Variants of a minibinder against a DUF6900 domain-containing protein

The target was a DUF6900 domain-containing protein from Eubacteriales.

Target sequence: MKELSKKELESLVEIARKHIYPVEARGDLETRDNDSEDFLDVSVWSIKAALTAAYELGKESSQNKRSGRKISLTTADGIPESLSNLWYTGDCDIATFTDAVEDSRTGAELVRNLGRLKLFRKFTLQRETDTKIRLKGTDRMGNISYLTVTK

Starting binder sequence: SRAARRRARRASRRIEARILQALLERTLAALDADPGPGARYEVEIVIWLSRDDGSAIGADVSGRRIN

A model of the two together, with the target as the first chain:
Amino acid sequence: MKELSKKELESLVEIARKHIYPVEARGDLETRDNDSEDFLDVSVWSIKAALTAAYELGKESSQNKRSGRKISLTTADGIPESLSNLWYTGDCDIATFTDAVEDSRTGAELVRNLGRLKLFRKFTLQRETDTKIRLKGTDRMGNISYLTVTK
Amino acid sequence: SRAARRRARRASRRIEARILQALLERTLAALDADPGPGARYEVEIVIWLSRDDGSAIGADVSGRRIN
């Protein structure tokens, strides 16, 4: 079972308190090892309301992730030895790479900023639209990868 | 100050980078657990960055054999 953060769990408990009166009355969802306290009489419409609210909270969280700026690196030639080198080449680590991407809003800026990092793989601008920048990465052996960045 | 914000963002990104590196290493090791000659894998690395402060709000690494 996926472990919820403390904040996520408290959000679900608040939903239960808001929609299910016996949960509001007891204040929490902790097990107290007491049947009279741990077995609650709840209506089906209260359960439906709480589950609906929890589902919408989860959907909203996923939509916030999808509205973020996406970086996608894909290779078509198998696992090249250079994948780890892309993130840890010479003077570059993953944080430096993602900072360079974050500082770039256009394809020209992205090519320039990545070029300063002297990455193992050289990137060139393949396509740019109002919403996406796509670079083609080629190493000295001719292996190809694609870097796509949402604007 | 802007410099303080940049330092905080870089420090946060270093923690996120260590987590992503561990995920990448585990995924590549799983793909290469028995790398017979000729096995080839397509790998995708995805990072979502917050538009508010540039922090990572999600990451995923996946792979599949293509032969």

All structures here were computed models, and all binding outcomes were predicted from them rather than measured.

Round 1 combined R13A and R26Q in the binder's helix with E42I in its first strand. R13 had touched the target's A95, T98 and E102 and formed a salt bridge with D99, R26 had no steady partner, and E42 lay against target T74. The set was predicted to be helpful and was carried forward. The binder shifted, leaving A13 against target A95 and I42 against T74, while binder R6 paired with target D99 and D103. This round alone could not divide the credit.

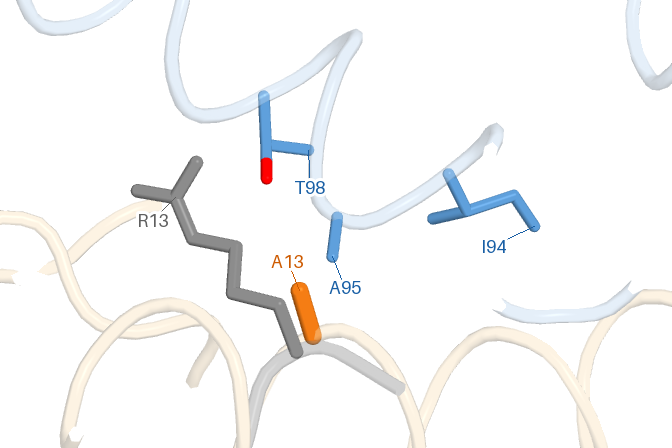
R13A near target I94, A95 and T98, with the old binder laid onto the new pose, the old side chain gray, the new one orange and target residues blue. The close-ups each come from a single predicted structure, whose polar contacts are dashed; some don't hold up in repeat predictions, and the text doesn't count them.

Round 2 tried I42N, replacing the isoleucine resting on target T74. The prediction was that this would be very harmful. No reliable pose emerged, but asparagine is polar and favors strands less than isoleucine does, which may have mattered.

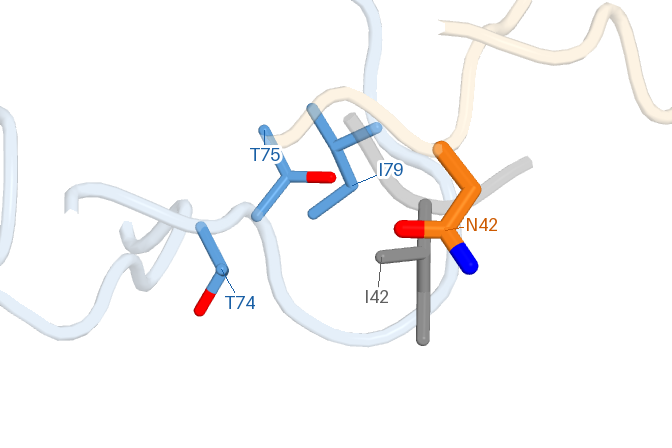
I42N beside target T74, T75 and I79.

In round 3 came R14M and A22K in the helix and E44I in the first strand. R14 had touched target A95, A22 had touched target E10, and E44 had hydrogen-bonded to target S72. Together they were predicted to be severely harmful. The binder could not be placed with confidence, so the cause stayed uncertain, although an isoleucine side chain cannot supply that hydrogen bond.

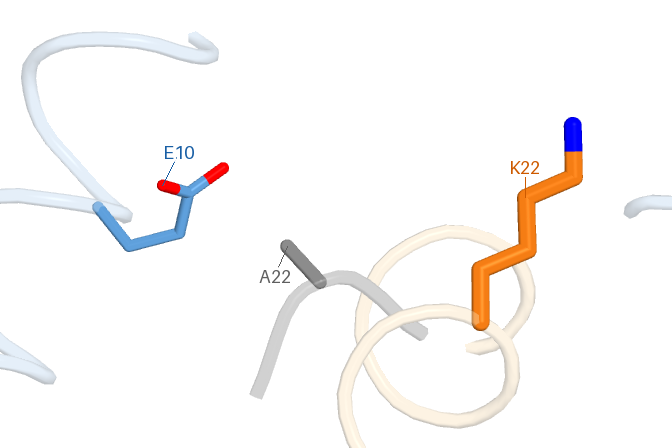
A22K near target E10, with the variant laid onto the earlier pose.

Round 4 made A56I, at a loop alanine with no lasting target contact. It was predicted to be helpful and joined the best design so far. I56 reached target I94, probably because a larger nonpolar side chain could cover surface that alanine left open. In the helix, R5 gained a salt bridge with target E102, and R9 settled against target T98 and D99.

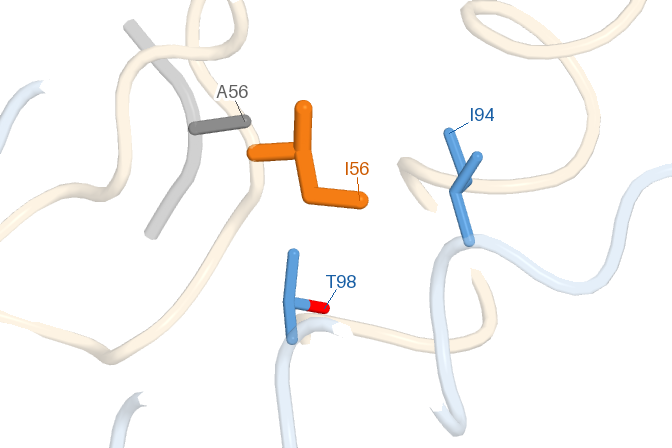
A56I with target I94 and T98.

Round 5 brought A33R in the helix, V43I in the first strand and I57V in the second. A33 had no steady partner, V43 paired its backbone with target T75 and touched P80, and I57 touched target N64. The combination came out as harmless in the prediction, but brought no gain and was set aside. I43 kept the backbone pairing, and the lost contacts with target P80 and N64 seemed dispensable.

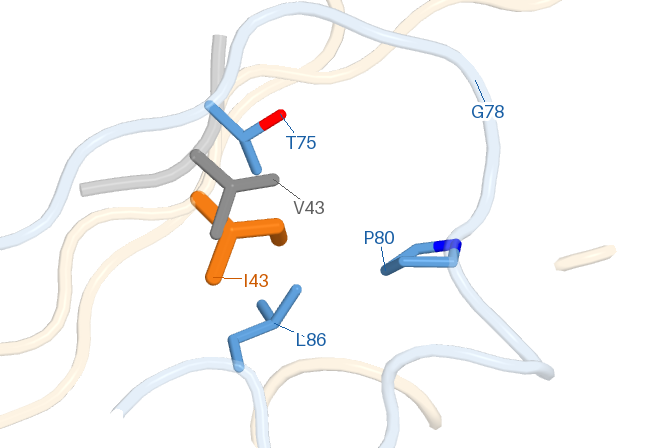
V43I among target T75, G78, P80 and L86.

Round 6 restored the starting glutamate with I42E, where isoleucine now only grazed target T74 and T75. This was predicted to be very harmful. E42 still lay against T74, but binder R9 lost its contacts with target T98 and E102. Since glutamate and asparagine both fared badly, isoleucine's value may have lain more in steadying the strand than in direct contact.

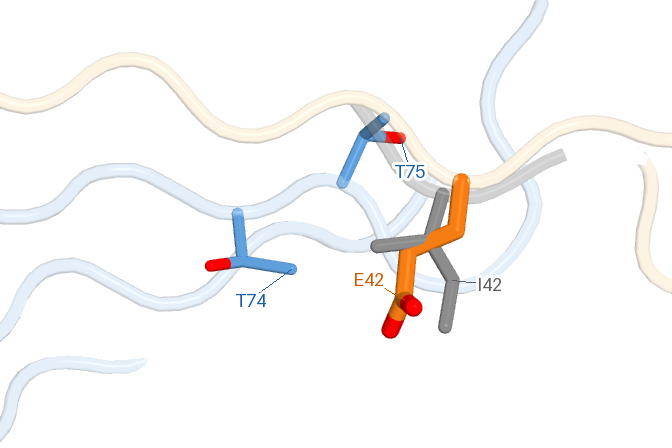
I42E next to target T74 and T75.

Round 7 put R18P and Q26R, at helix positions without steady contacts, alongside V43I, whose valine met target T75 and P80. Predicted to be harmless, the set left the best design so far unchanged. I43 held on to T75 and touched target I79 and L83, while R26 brushed target M1. Proline usually strains a helix, and the contacts did not explain why it was tolerated.

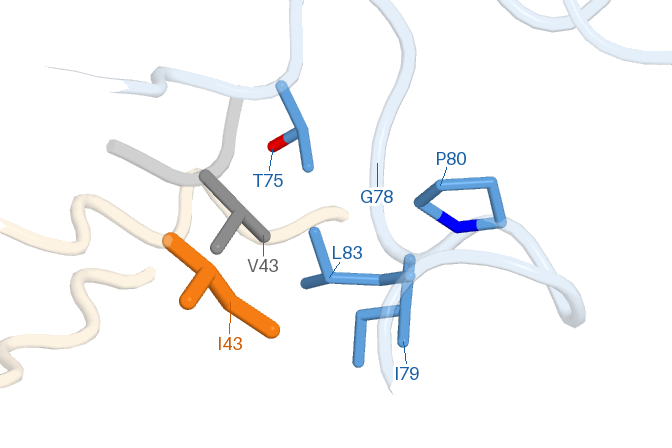
V43I with target T75, G78, I79, P80 and L83.

Round 8 tested R5M and A22R in the helix with D60A in the second strand. Of the old residues, only R5 had a steady contact, its salt bridge to target E102. The mutations were predicted to be harmful. None of the new side chains engaged the target, and binder R9 also let go of target E102 and T98. Lost charge pairing was a plausible cause, though R5M was never tested alone.

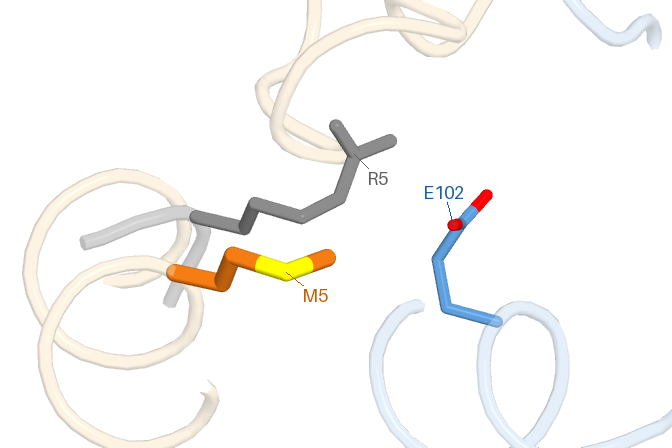
R5M and target E102.

Round 9 introduced I47Q, I56F and I57H. In the first strand, I47 had paired its backbone with target I71 and nestled against I94 and F97; binder I56 also touched I94, and I57 touched target N64. The predicted effect was strongly harmful, and no trustworthy pose was found. A polar glutamine would probably suit that nonpolar patch poorly, but either ring could also have interfered.

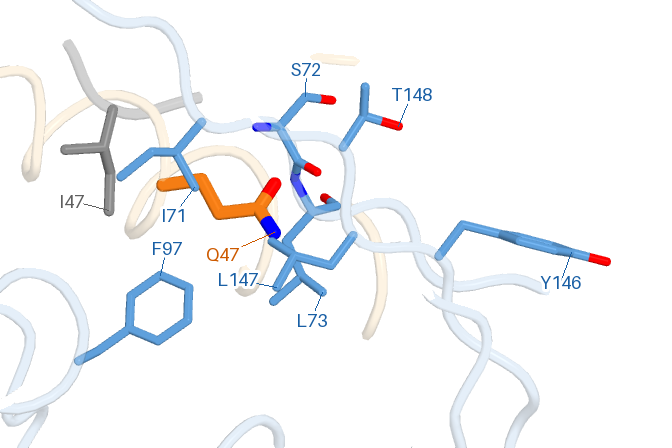
I47Q near target I71, S72, L73 and F97, with the variant laid onto the earlier pose.

For round 10 the mutations were R5N, L20K and D60R. R5 had paired with target E102, L20 in the helix skimmed target I94, and D60 had no steady partner. They were predicted to be very harmful. In a shifted pose, N5 made no lasting contact, K20 lay against the nonpolar I94, and R60 came near the like charge of target K70. Any of these changes could have contributed.

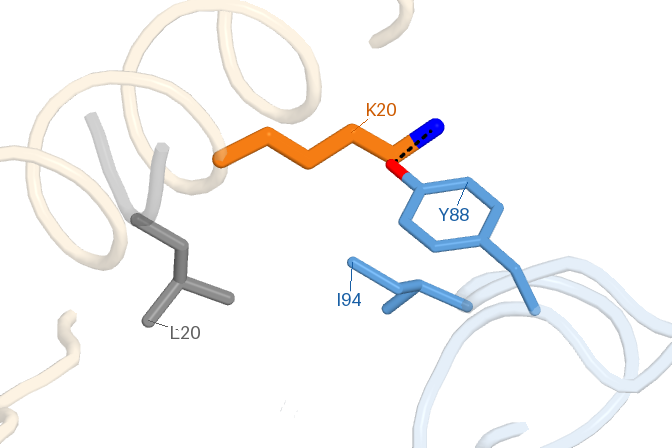
L20K near target Y88 and I94, with the old binder laid onto the new pose.

Round 11 took V43I by itself, at the valine that paired with target T75 and touched P80. It was predicted to be harmless, with no advantage, so valine stayed. Isoleucine preserved both contacts, suggesting that either branched, strand-favoring residue would serve.

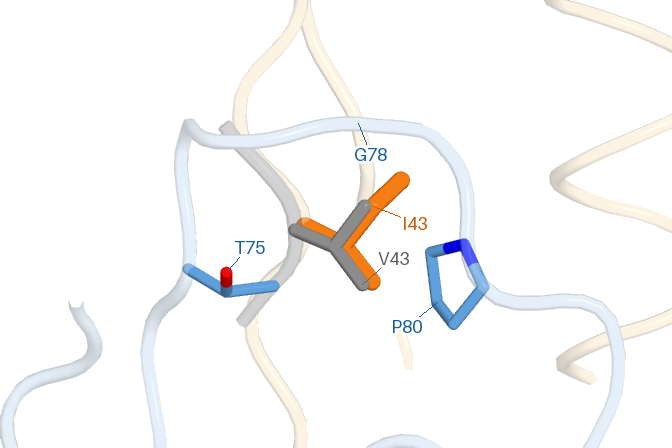
V43I beside target T75, G78 and P80.

Round 12 made R10K, at a helix arginine that rested on target A95 and formed a salt bridge with D99. The swap was predicted to be severely harmful. K10 hardly reached D99, binder R5 lost target E102, and R9 no longer lay against target T98 and D99. Positive charge alone was apparently insufficient; arginine's longer reach and flat, hydrogen-bonding tip may have held this end of the helix in place.

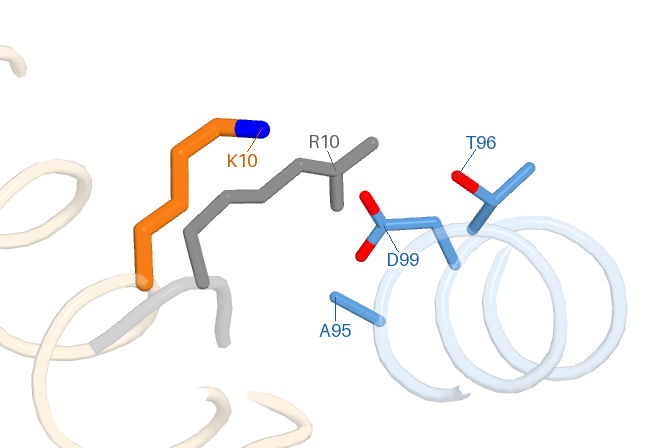
R10K with target A95, T96 and D99.

Round 13 combined R9N, A33D and D60E. R9 had stretched across target A95 and T98 and formed salt bridges with D99 and E102, while A33 and D60 had no steady contacts. This combination was predicted to be very harmful. N9 only grazed A95 and D99, and E60 brushed target K65. The likeliest reason was that a short, neutral side chain could not replace those salt bridges, though the other mutations may have contributed.

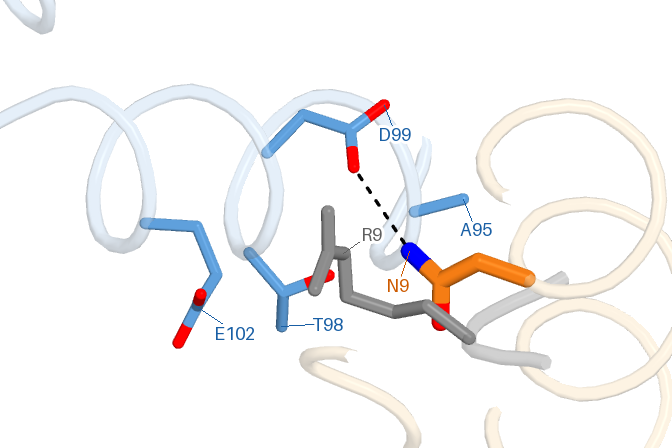
R9N facing target A95, T98, D99 and E102.

Round 14 tried Q21V, at a mid-helix glutamine then without a lasting contact. The prediction rated it harmless, and it was not kept. Valine met target W87 and Y88 while binder L28 lost target P80, so the gain and loss may have cancelled.

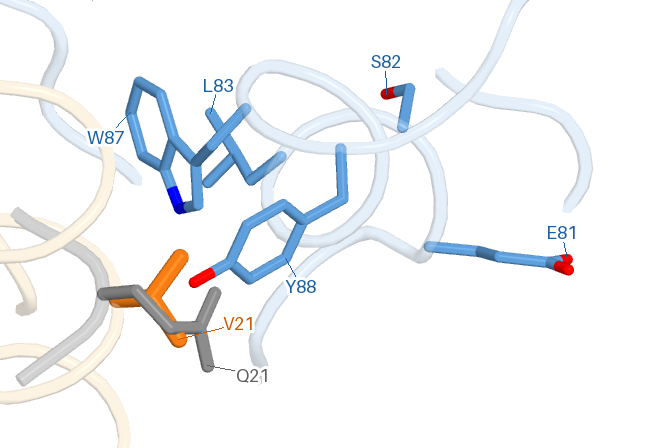
Q21V near target E81, S82, L83, W87 and Y88.

Round 15 changed the helix with R9K, I19N and L23F. R9 had engaged target A95, T98, D99 and E102, I19 lightly touched target K7, and L23 had no steady partner. A strongly harmful effect was predicted. The pose shifted, none of the new residues held a contact, and binder R14 paired with target D99. Lysine may have been a poor substitute here too, but its effect was not isolated.

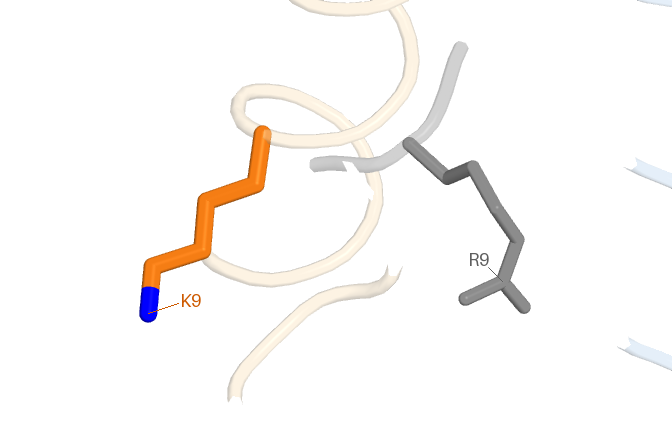
R9K, with the old binder laid onto the new pose and no target residue close enough to draw.

Round 16 joined L24F in the helix to I47L and L49E in the first strand. L24 had touched target L83. I47 and L49 had paired their backbones with target I71 and R69, and between them covered target I71, I94, F97 and T98. The set was predicted to be very harmful. The binder took a different pose, with F24 against target W87 and I94, L47 paired with target G68 and R69, and E49 with target R66, near the like charge of E102. Putting a charge at a nonpolar contact may have helped push the strand out of register.

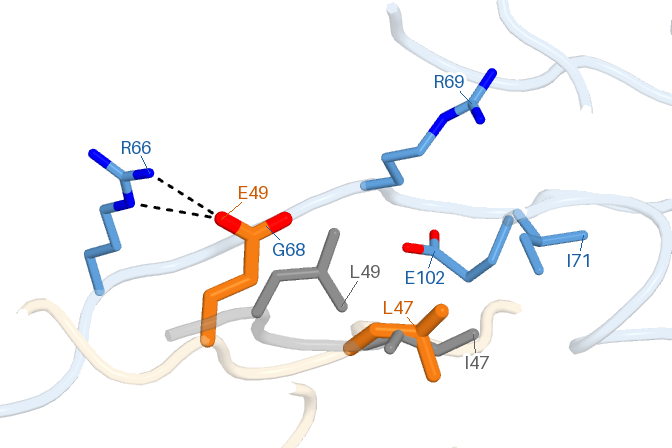
I47L and L49E with target R66, G68, R69, I71 and E102, the old binder laid onto the new pose.

Round 17 made L31I in the helix, G36D in the following loop and A59V in the second strand, all at positions without steady contacts. These were predicted to be helpful and were kept. Only V59 reached the target, grazing I94, while binder I47 traded target F97 for side-chain contact with I71 and T98. The strand may have seated better, but the contacts did not show which mutation was responsible.

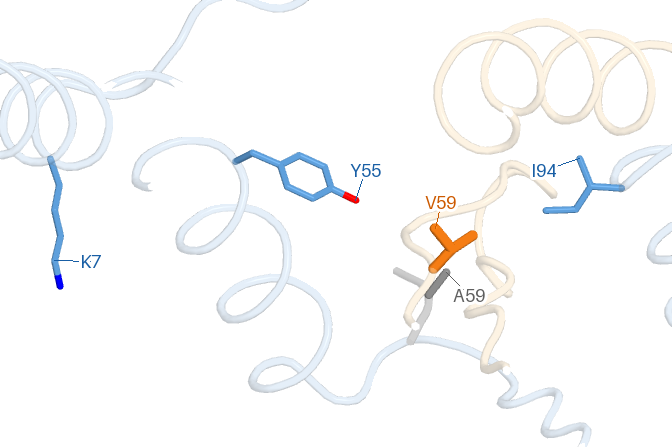
A59V near target K7, Y55 and I94.

The best design overall carried R13A, R26Q, L31I, G36D, E42I, A56I and A59V. It was predicted to be far better than the start, with a confidently modeled interface.

Final binder sequence: SRAARRRARRASARIEARILQALLEQTLAAIDADPDPGARYIVEIVIWLSRDDGSIIGVDVSGRRIN

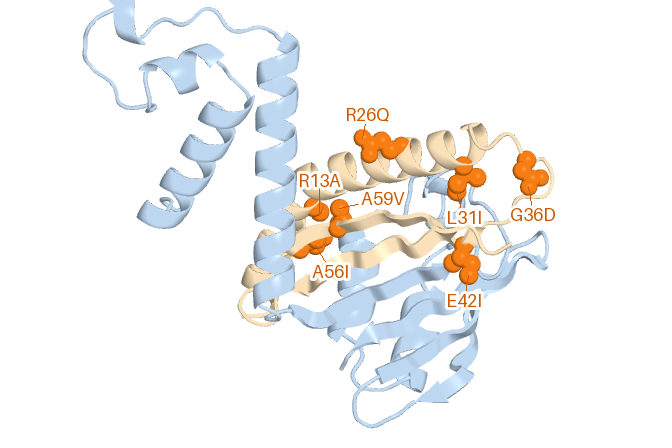
The final complex, with the target pale blue, the binder pale orange and side chains that differ from the start as orange spheres.

The predictions favored a binder strand whose positions 43, 45, 47 and 49 paired backbones with target T75, L73, I71 and R69. They preferred isoleucine at binder position 42, accepted valine or isoleucine at 43, and favored designs with nonpolar I47, L49 and I56 around target I94 and T98. In the helix, they favored arginines at 5, 9 and 10 facing target D99 and E102, most clearly at 10, and the best design kept L20 and L24 against target L83.

They argued against asparagine or glutamate at binder position 42 and lysine at 10. Less certainly, since these mutations came in groups, they also disfavored replacing R5 or R9, putting polar side chains at 20, 47 or 49, and bringing a positive charge near target K70.